A tryptophan lies at the centre of the binding site on the target, a DUF6879 domain-containing protein. With nearby phenylalanines and a proline it forms a nonpolar patch, bordered by acidic side chains, histidines and arginines. The binder is a 63-residue minibinder with two helices and a short C-terminal tail. All structures and effects on binding described here are computed predictions, not measurements.

The target sequence is: MPLVPFEEITHLFAEFEHTAFRLETRRGYATDRAGERFQAFQRGFDPRPEPEHPWNVNVRDKAGQGAHFSRIRIVDEPPTDGQLFLIATAAGNVAAGEDIRVISRAVADSVGLPDYDFWLFDSRVLVRMHIDDTDTTTGVEVIEDPAAVLAACRARDTSWALAVPTAQVWAQVRPPV

The starting design is: MKLTEEEQSILGYRLAAKLSRAKKEFRELMKKDGDPSDPKAKRLARKMRKYSKEIAKLIERYA

Computed backbone of the complex, before any changes:
Amino acid sequence: MPLVPFEEITHLFAEFEHTAFRLETRRGYATDRAGERFQAFQRGFDPRPEPEHPWNVNVRDKAGQGAHFSRIRIVDEPPTDGQLFLIATAAGNVAAGEDIRVISRAVADSVGLPDYDFWLFDSRVLVRMHIDDTDTTTGVEVIEDPAAVLAACRARDTSWALAVPTAQVWAQVRPPV
Amino acid sequence: MKLTEEEQSILGYRLAAKLSRAKKEFRELMKKDGDPSDPKAKRLARKMRKYSKEIAKLIERYA
Repeated sequence: MPLVPFEEITHLFAEFEHTAFRLETRRGYATDRAGERFQAFQRGFDPRPEPEHPWNVNVRDKAGQGAHFSRIRIVDEPPTDGQLFLIATAAGNVAAGEDIRVISRAVADSVGLPDYDFWLFDSRVLVRMHIDDTDTTTGVEVIEDPAAVLAACRARDTSWALAVPTAQVWAQVRPPV
Repeated sequence: MKLTEEEQSILGYRLAAKLSRAKKEFRELMKKDGDPSDPKAKRLARKMRKYSKEIAKLIERYA
């Protein structure tokens, strides 16, 4: 399957009918580290929610249609700075309608979850994210092969059964004021 | 010049509208026995790619 640029699949976030699921496996992401919100977080400021950001607007629109966004974030113990930031920011995306949960790396490894990031749309279209050693997405691979899609569905269901809501993790790991 | 959160949202709405219009115009042009090498078709295709790239940049950190 050829790698294509990320912009080739962005329409799927608006066009899926029922479910969009993400598995997140990295210790951090370059796009987070490049942003103002991450810089402010490192200075002790909780990340501001962005309710009018195009992503969150779309999430609310999809929720209004009866569709569902969900994510599992694999997190190290203790979380890295990038993972801690993602745990802190999740409340804004959850307020828009996402269901974001956390599973530890140890648990993820024990049940054999994939070591790559993906989006899964409608249990039918698997988008594998190709992320390099600087945590930068370099391309995506669109996969509709039934065996690959089924494996992703099983990873989703297994991780979901073991994961905890992000707010619960935030309460445990939030740095003292 | 860095955009505020609100400015990014406004830009996102404008880009989505522009992309939708360009897609519609391209579909209409192709229905009329259109030629993809026609200069208007090429301009529309370039606009669609540009707007898609800009939208992707705005949402990438959440996707």

At the start, binder I59, Y62 and A63 all rest against that tryptophan, target W55. The binder's first helix makes lighter contact, placing E5 and S9 beside the target loop that carries E50 and E52. Each candidate is made from the running best and compared with it, and its changes are carried forward only if it improves on that design.

The first candidate combines S9V and R61N, and is predicted to be deleterious. In the running best, binder S9 lies against target E52, while binder R61, in the tail, forms a salt bridge with target E50 and a hydrogen bond with H53. The shorter, uncharged asparagine cannot keep that bridge, but the candidate has no reliable pose, and neither change can be singled out.

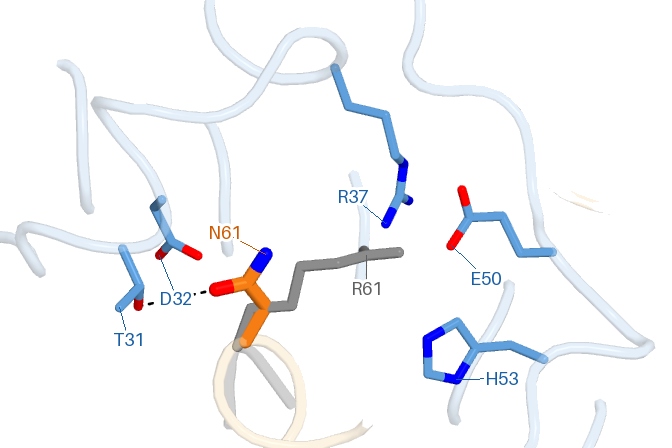
R61N is shown near target T31, D32, R37, E50 and H53, with the old side chain in gray, the new one in orange and target residues in blue. Each close-up shows one of several predicted models, with close polar atoms joined by dashes; the text counts only contacts that most of the models share.

E5K, near the start of the first helix, is predicted to be neutral. Binder E5 sits against the similarly charged target E50, whereas the lysine lies near target R48. One repulsion appears to be traded for another, and the glutamate stays.

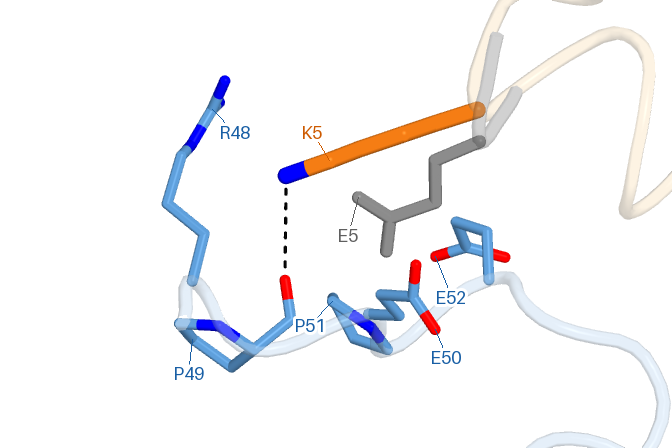
E5K is shown beside the target stretch from R48 to E52.

Together, L58M and A63G are predicted to be strongly deleterious. Binder L58, in the second helix, makes a backbone hydrogen bond to target H53. The terminal A63 nestles against target F6, F13 and W55, and its backbone bonds to target R22 and W119. Glycine removes the methyl group and loosens the chain, which may weaken this anchor, although the candidate cannot be placed with confidence and the methionine may contribute.

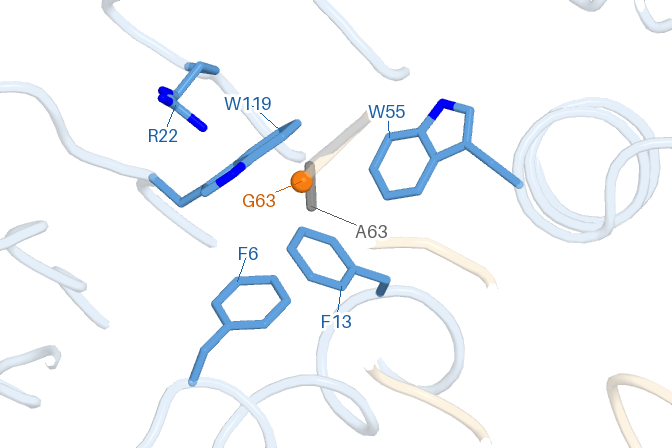
A63G is shown among target F6, F13, R22, W55 and W119.

The pair I59E and R61E is also predicted to be strongly deleterious. Binder I59, at the end of the second helix, touches target F6, T10, F13 and W55, a largely nonpolar setting in which a carboxylate would be costly to bury. At binder position 61, the charge that pairs with target E50 is reversed. Either change could account for the absence of a dependable pose.

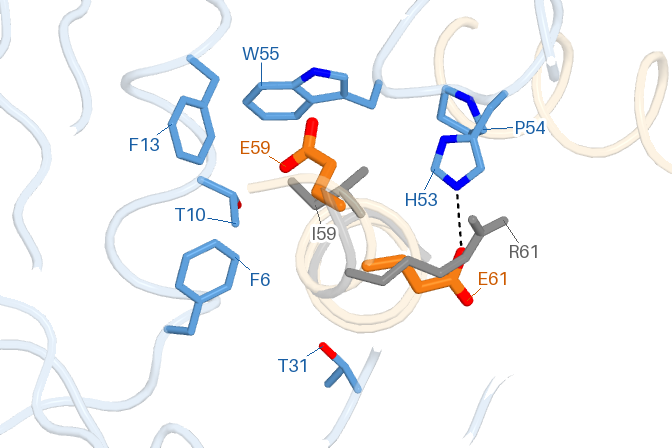
I59E and R61E are shown with target F6, T10, F13, T31, H53, P54 and W55.

On its own, I59Y is predicted to be beneficial. The tyrosine keeps the isoleucine's contacts with target F13 and W55, and exchanges F6 and T10 for P54 and N58. Its broad ring plausibly suits the aromatic and proline surfaces there. Elsewhere, binder E5, Y13 and L58 gain contacts with target H53, D61 and P54, respectively, while binder S9 and A56 lose theirs with target E52 and F6. I59Y is carried forward.

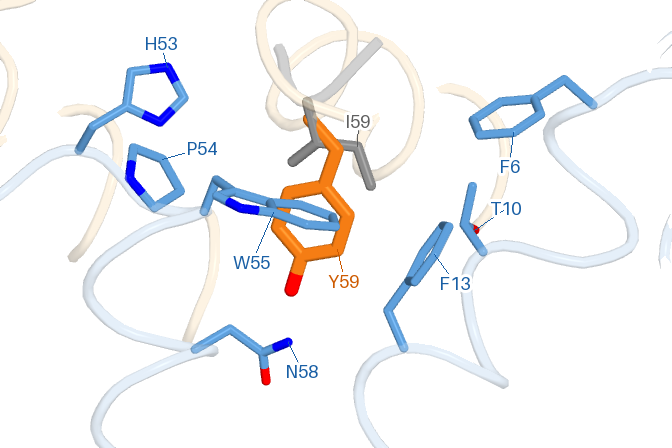
I59Y is shown with target F6, T10, F13, H53, P54, W55 and N58.

Changing the tail by R61G and Y62R is predicted to be strongly deleterious. Glycine gives up the salt bridge to target E50 and only grazes target T31 and D32. Binder Y62 hydrogen-bonds to target R37 and E50 and lies against H53, W55 and N93. Its replacement keeps several of these neighbours and bridges to E50, but loses N93 and brings a positive charge close to R37. An uncharged hydroxyl may fit better between opposite charges. Binder E5 also loses its hold on target E52 and H53.

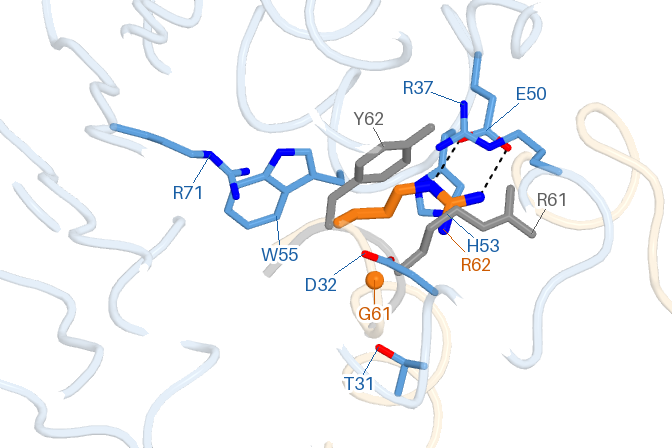
Y62R and R61G are shown with target T31, D32, R37, E50, H53, W55 and R71.

A candidate carrying E5K and I55S is predicted to be strongly deleterious. Binder E5 now lies along target E50, E52 and H53 and hydrogen-bonds to the backbone of E52, while binder I55 only brushes target T10. No trustworthy pose emerges. Since E5K is neutral in the starting design, the difference may come from the serine or from the altered setting of position 5.

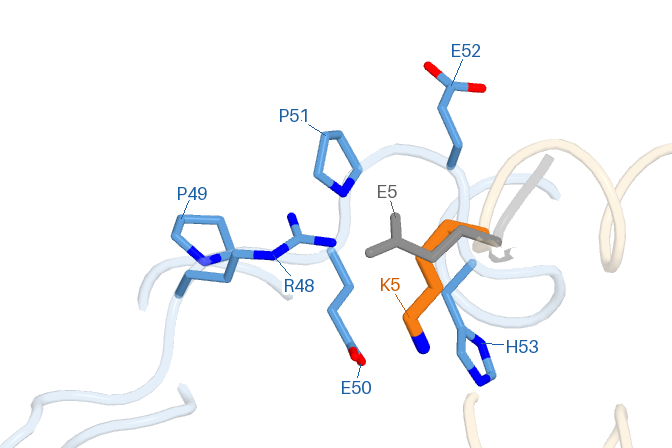
E5K is shown laid onto the earlier design's pose, beside target R48 to H53.

For E5L with Y59A, the predicted effect is again strongly deleterious. Leucine cannot make the glutamate's hydrogen bond to the target backbone, and alanine removes the ring that covers target F13, P54, W55 and N58. Both losses are plausible causes, but the candidate's placement is too uncertain to interpret.

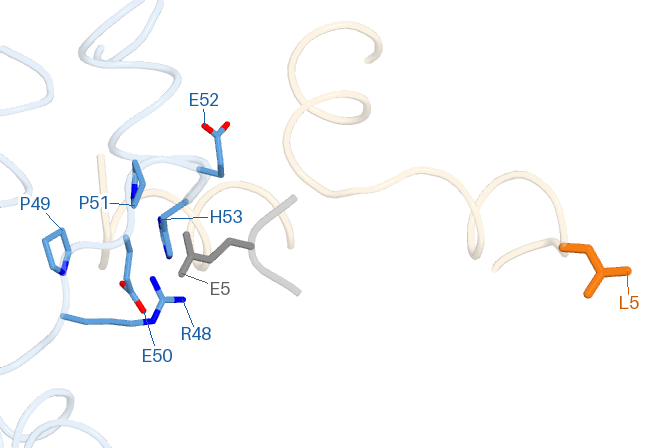
E5L is shown superimposed on the earlier design's pose, with target R48 to H53.

The single change E5R is predicted to be strongly deleterious. Charge alone would favor an arginine beside target E50 and E52, yet no well-defined complex results. In this background, the glutamate's fit against the loop and its hydrogen bond may matter more than the repulsion it incurs.

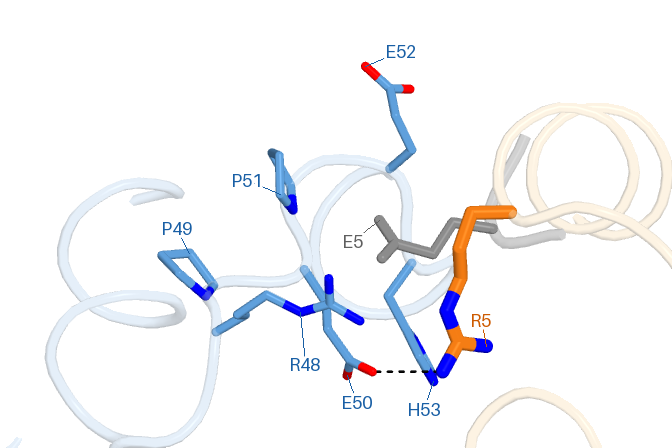
E5R is shown next to target R48, P49, E50, P51, E52 and H53.

Y62R, now without a partner, is predicted to be strongly deleterious. It removes the ring that sits against target H53, W55 and N93 and the hydroxyl that links target R37 and E50, and leaves no credible pose. Replacing this tyrosine with arginine is therefore enough for a large predicted loss, even with binder R61 intact.

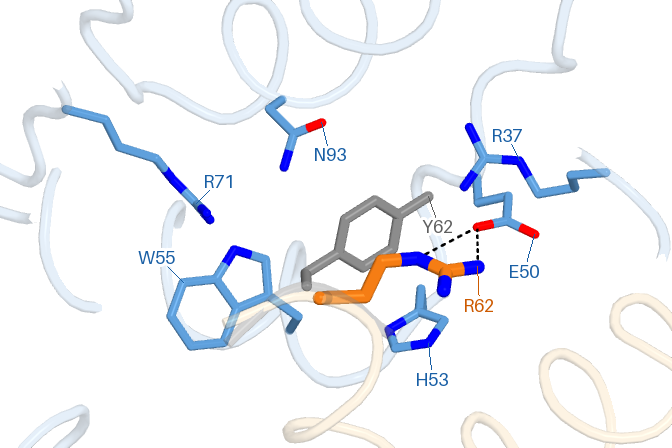
Y62R is shown among target R37, E50, H53, W55, R71 and N93.

In the first helix, E6R is predicted to be strongly deleterious. Old and new side chains alike make only glancing contact with target E52. Binder Y59 loses target N58, while binder A56 regains target F6 and binder R61 bonds to target H53. These small shifts do not explain so large an effect.

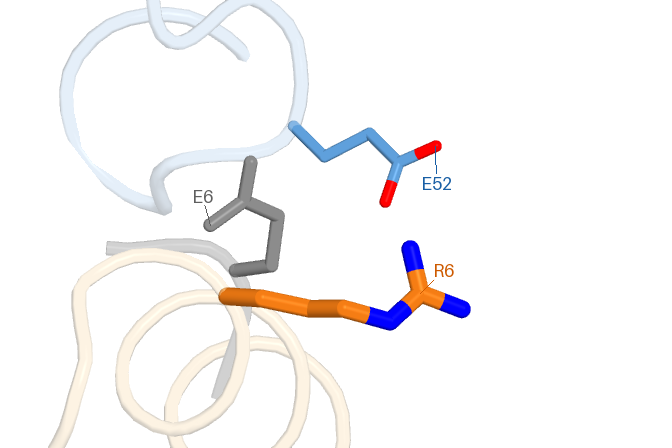
E6R is shown near target E52, with the old binder laid onto the new pose.

E5D is likewise predicted to be strongly deleterious. Aspartate keeps the charge but is one methylene shorter, so it may fail to reach the backbone of target E52 or to lie along H53 as glutamate does. Without a reliable pose, this remains an inference.

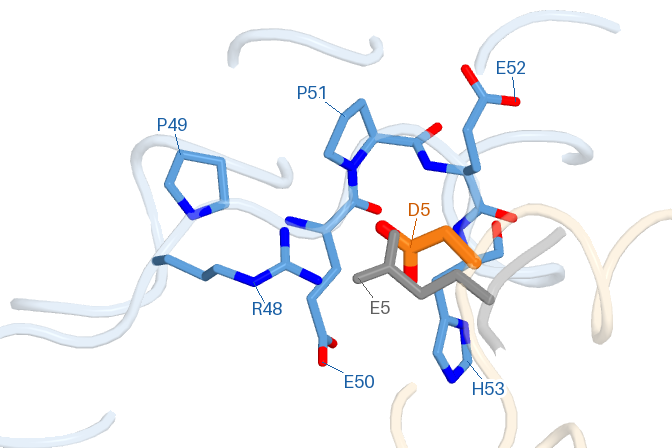
E5D is shown laid onto the earlier design's pose, alongside target R48 to H53.

Further along the first helix, K23R is predicted to be beneficial. The lysine's salt bridge with target E15 is preserved, and the arginine also rests against target H11 and E15, probably because its flat guanidinium group offers more surface. Binder L19 comes into contact with target H11, though the hydrogen bond from binder Y13 to target D61 is lost. K23R joins I59Y in the running best.

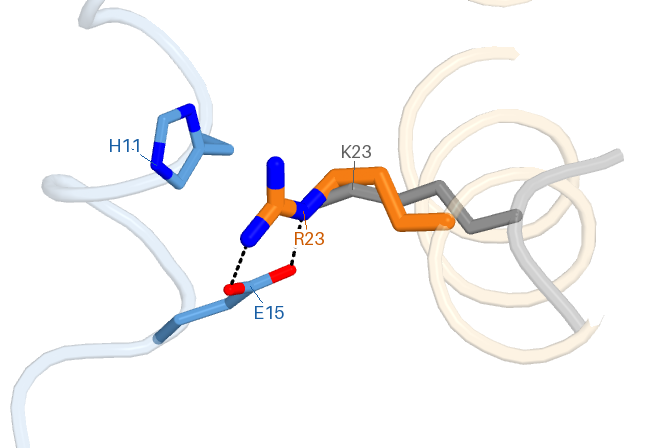
K23R is shown with target H11 and E15.

The combination of E5R and S52G is predicted to be beneficial. Binder R5 gives up the glutamate's salt bridge to target R48 and its bonds to the loop backbone, but pairs with target E50 and stays against E52 and H53. In the second helix, binder S52 touches target E7, whereas G52 makes a backbone hydrogen bond to target T10, perhaps through a closer approach. Binder R61 meanwhile releases target E50. Given the earlier result for E5R alone, the arginine's value seems to depend on context, possibly on G52 or R23. Both changes are kept, and neither earns separate credit.

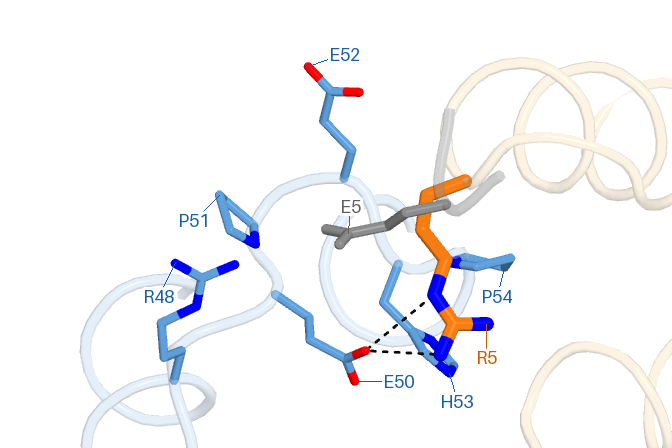
E5R is shown with target R48, E50, P51, E52, H53 and P54.

Y13R and S20H, both in the first helix, are jointly predicted to be beneficial. Binder Y13 has no persistent partner at this stage, whereas arginine forms a salt bridge with target D61. Binder S20 scarcely reaches target E15, whereas the larger histidine lies against it and forms a hydrogen bond. Each engages an acidic residue at the border of the site, so either may supply the gain. Both are carried forward.

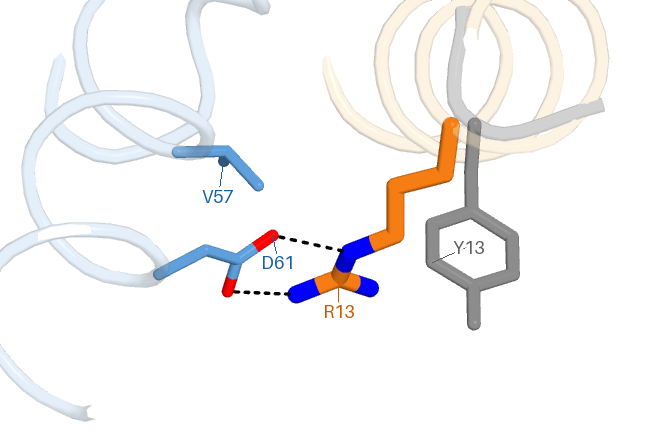
Y13R is shown with target V57 and D61.

When E6R is paired with E25Q, the effect is predicted to be neutral. Binder R6 now turns a marginal contact with target E52 into a salt bridge, while binder position 25 has no lasting target contact before or after. The bridge may be too exposed to solvent to add much, and neither change is kept.

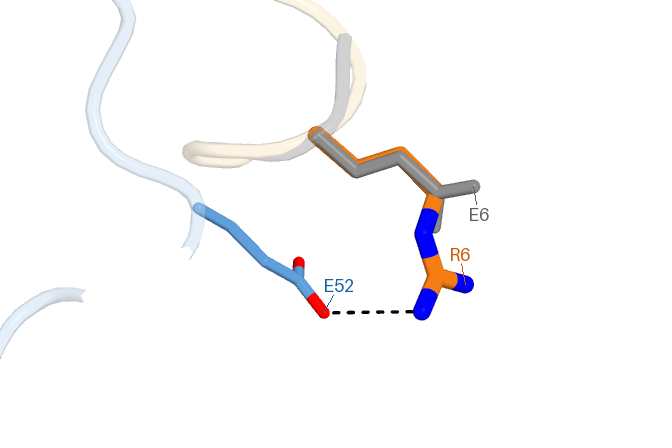
E6R is shown beside target E52.

R61G alone is predicted to be neutral. By now binder R61 forms a salt bridge with target D32, touches F85 and hydrogen-bonds to T89, but also lies near the positive target R37. Glycine merely skims target T31 and D32. Relief of that repulsion, with contacts regained by binder A56 and E60, may offset the losses. The running best retains R61.

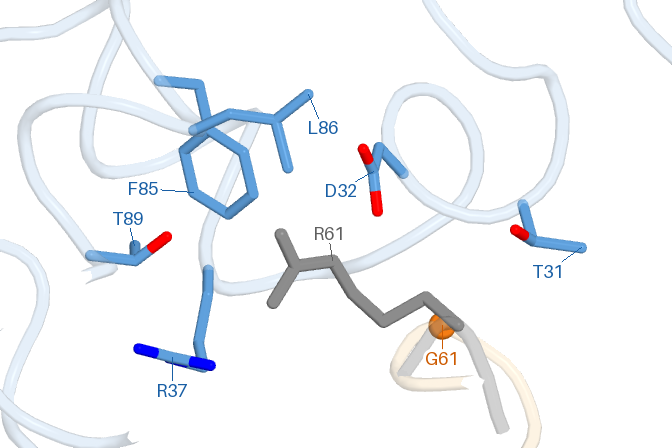
R61G is shown with target T31, D32, R37, F85, L86 and T89.

In the second helix, L58I is predicted to be deleterious. Both side chains touch target P54, and the isoleucine adds a backbone hydrogen bond to target H53. However, binder R5, S9 and G52 lose contacts with target H53, V57 and T10, respectively, even as binder R13, A56 and E60 gain others. Branching close to the backbone may shift how the helices sit, and leucine stays.

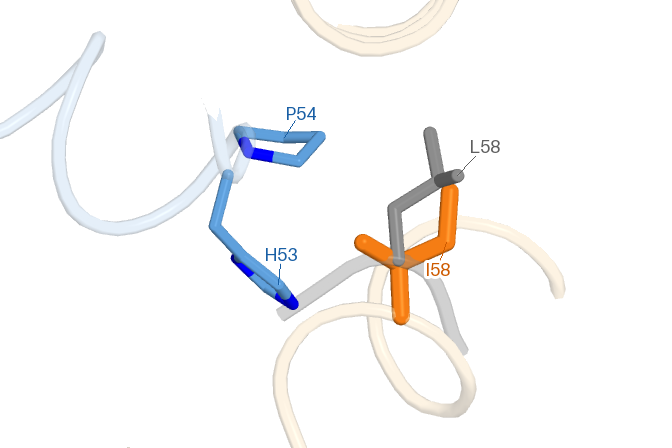
L58I is shown against target H53 and P54.

The prediction for F26Y is neutral. Neither ring at this first-helix position makes sustained contact with the target, so the added hydroxyl has no evident partner there. The change is not kept.

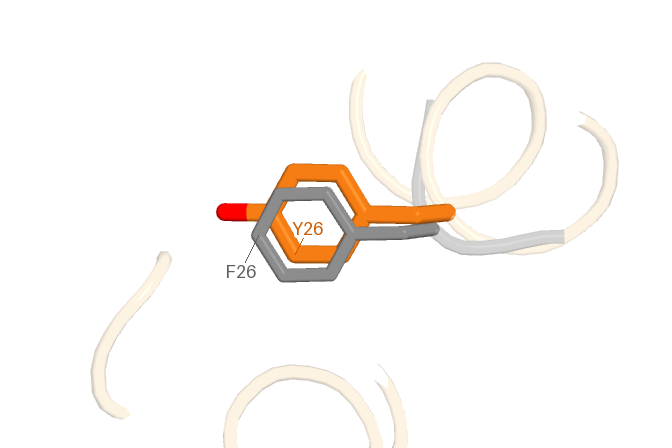
F26Y is shown with no target residue close enough to be drawn.

The best design overall carries E5R, Y13R, S20H, K23R, S52G and I59Y. It is predicted to bind far better than the starting design, and its interface is modelled with confidence.

Its sequence is: MKLTREEQSILGRRLAAKLHRARKEFRELMKKDGDPSDPKAKRLARKMRKYGKEIAKLYERYA

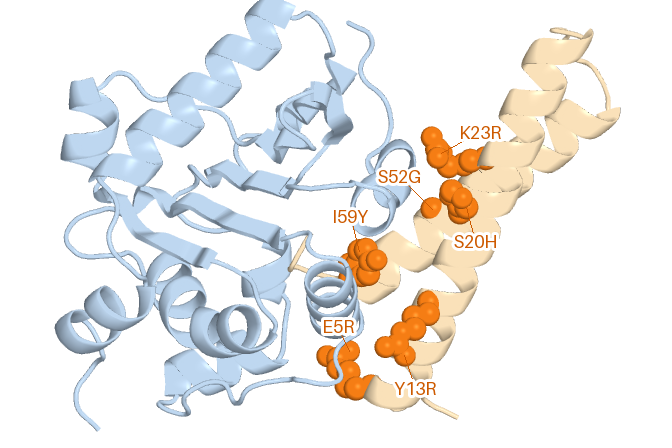
The whole final complex is shown with the target in pale blue, the binder in pale orange and the side chains that differ from the start as orange spheres.

Against this target, the predictions favor a binder whose C-terminal end gathers around target W55. Binder position 59 does best with tyrosine, spanning target F13, P54, W55 and N58. Position 62 favors a tyrosine that bonds to both target R37 and E50, and position 58 prefers leucine to isoleucine. The terminal alanine fits against the target's aromatic patch, although its contribution is never isolated. Binder R61, for all its contacts, appears dispensable in the best design.

Around that core, the predictions favor long basic or hydrogen-bonding side chains facing the target's acidic border: binder R13 toward target D61, and binder H20 and R23 toward target E15. Binder R5, facing target E50, is favored only in the company of G52 and R23. The changes to avoid are arginine at binder position 62, aspartate at 5 and, on the evidence of paired changes, an acidic or very small residue at 59 or glycine at 63. Positive charge at binder positions 5 and 6 brings no dependable predicted gain by itself, and has to be judged together with the rest of the interface.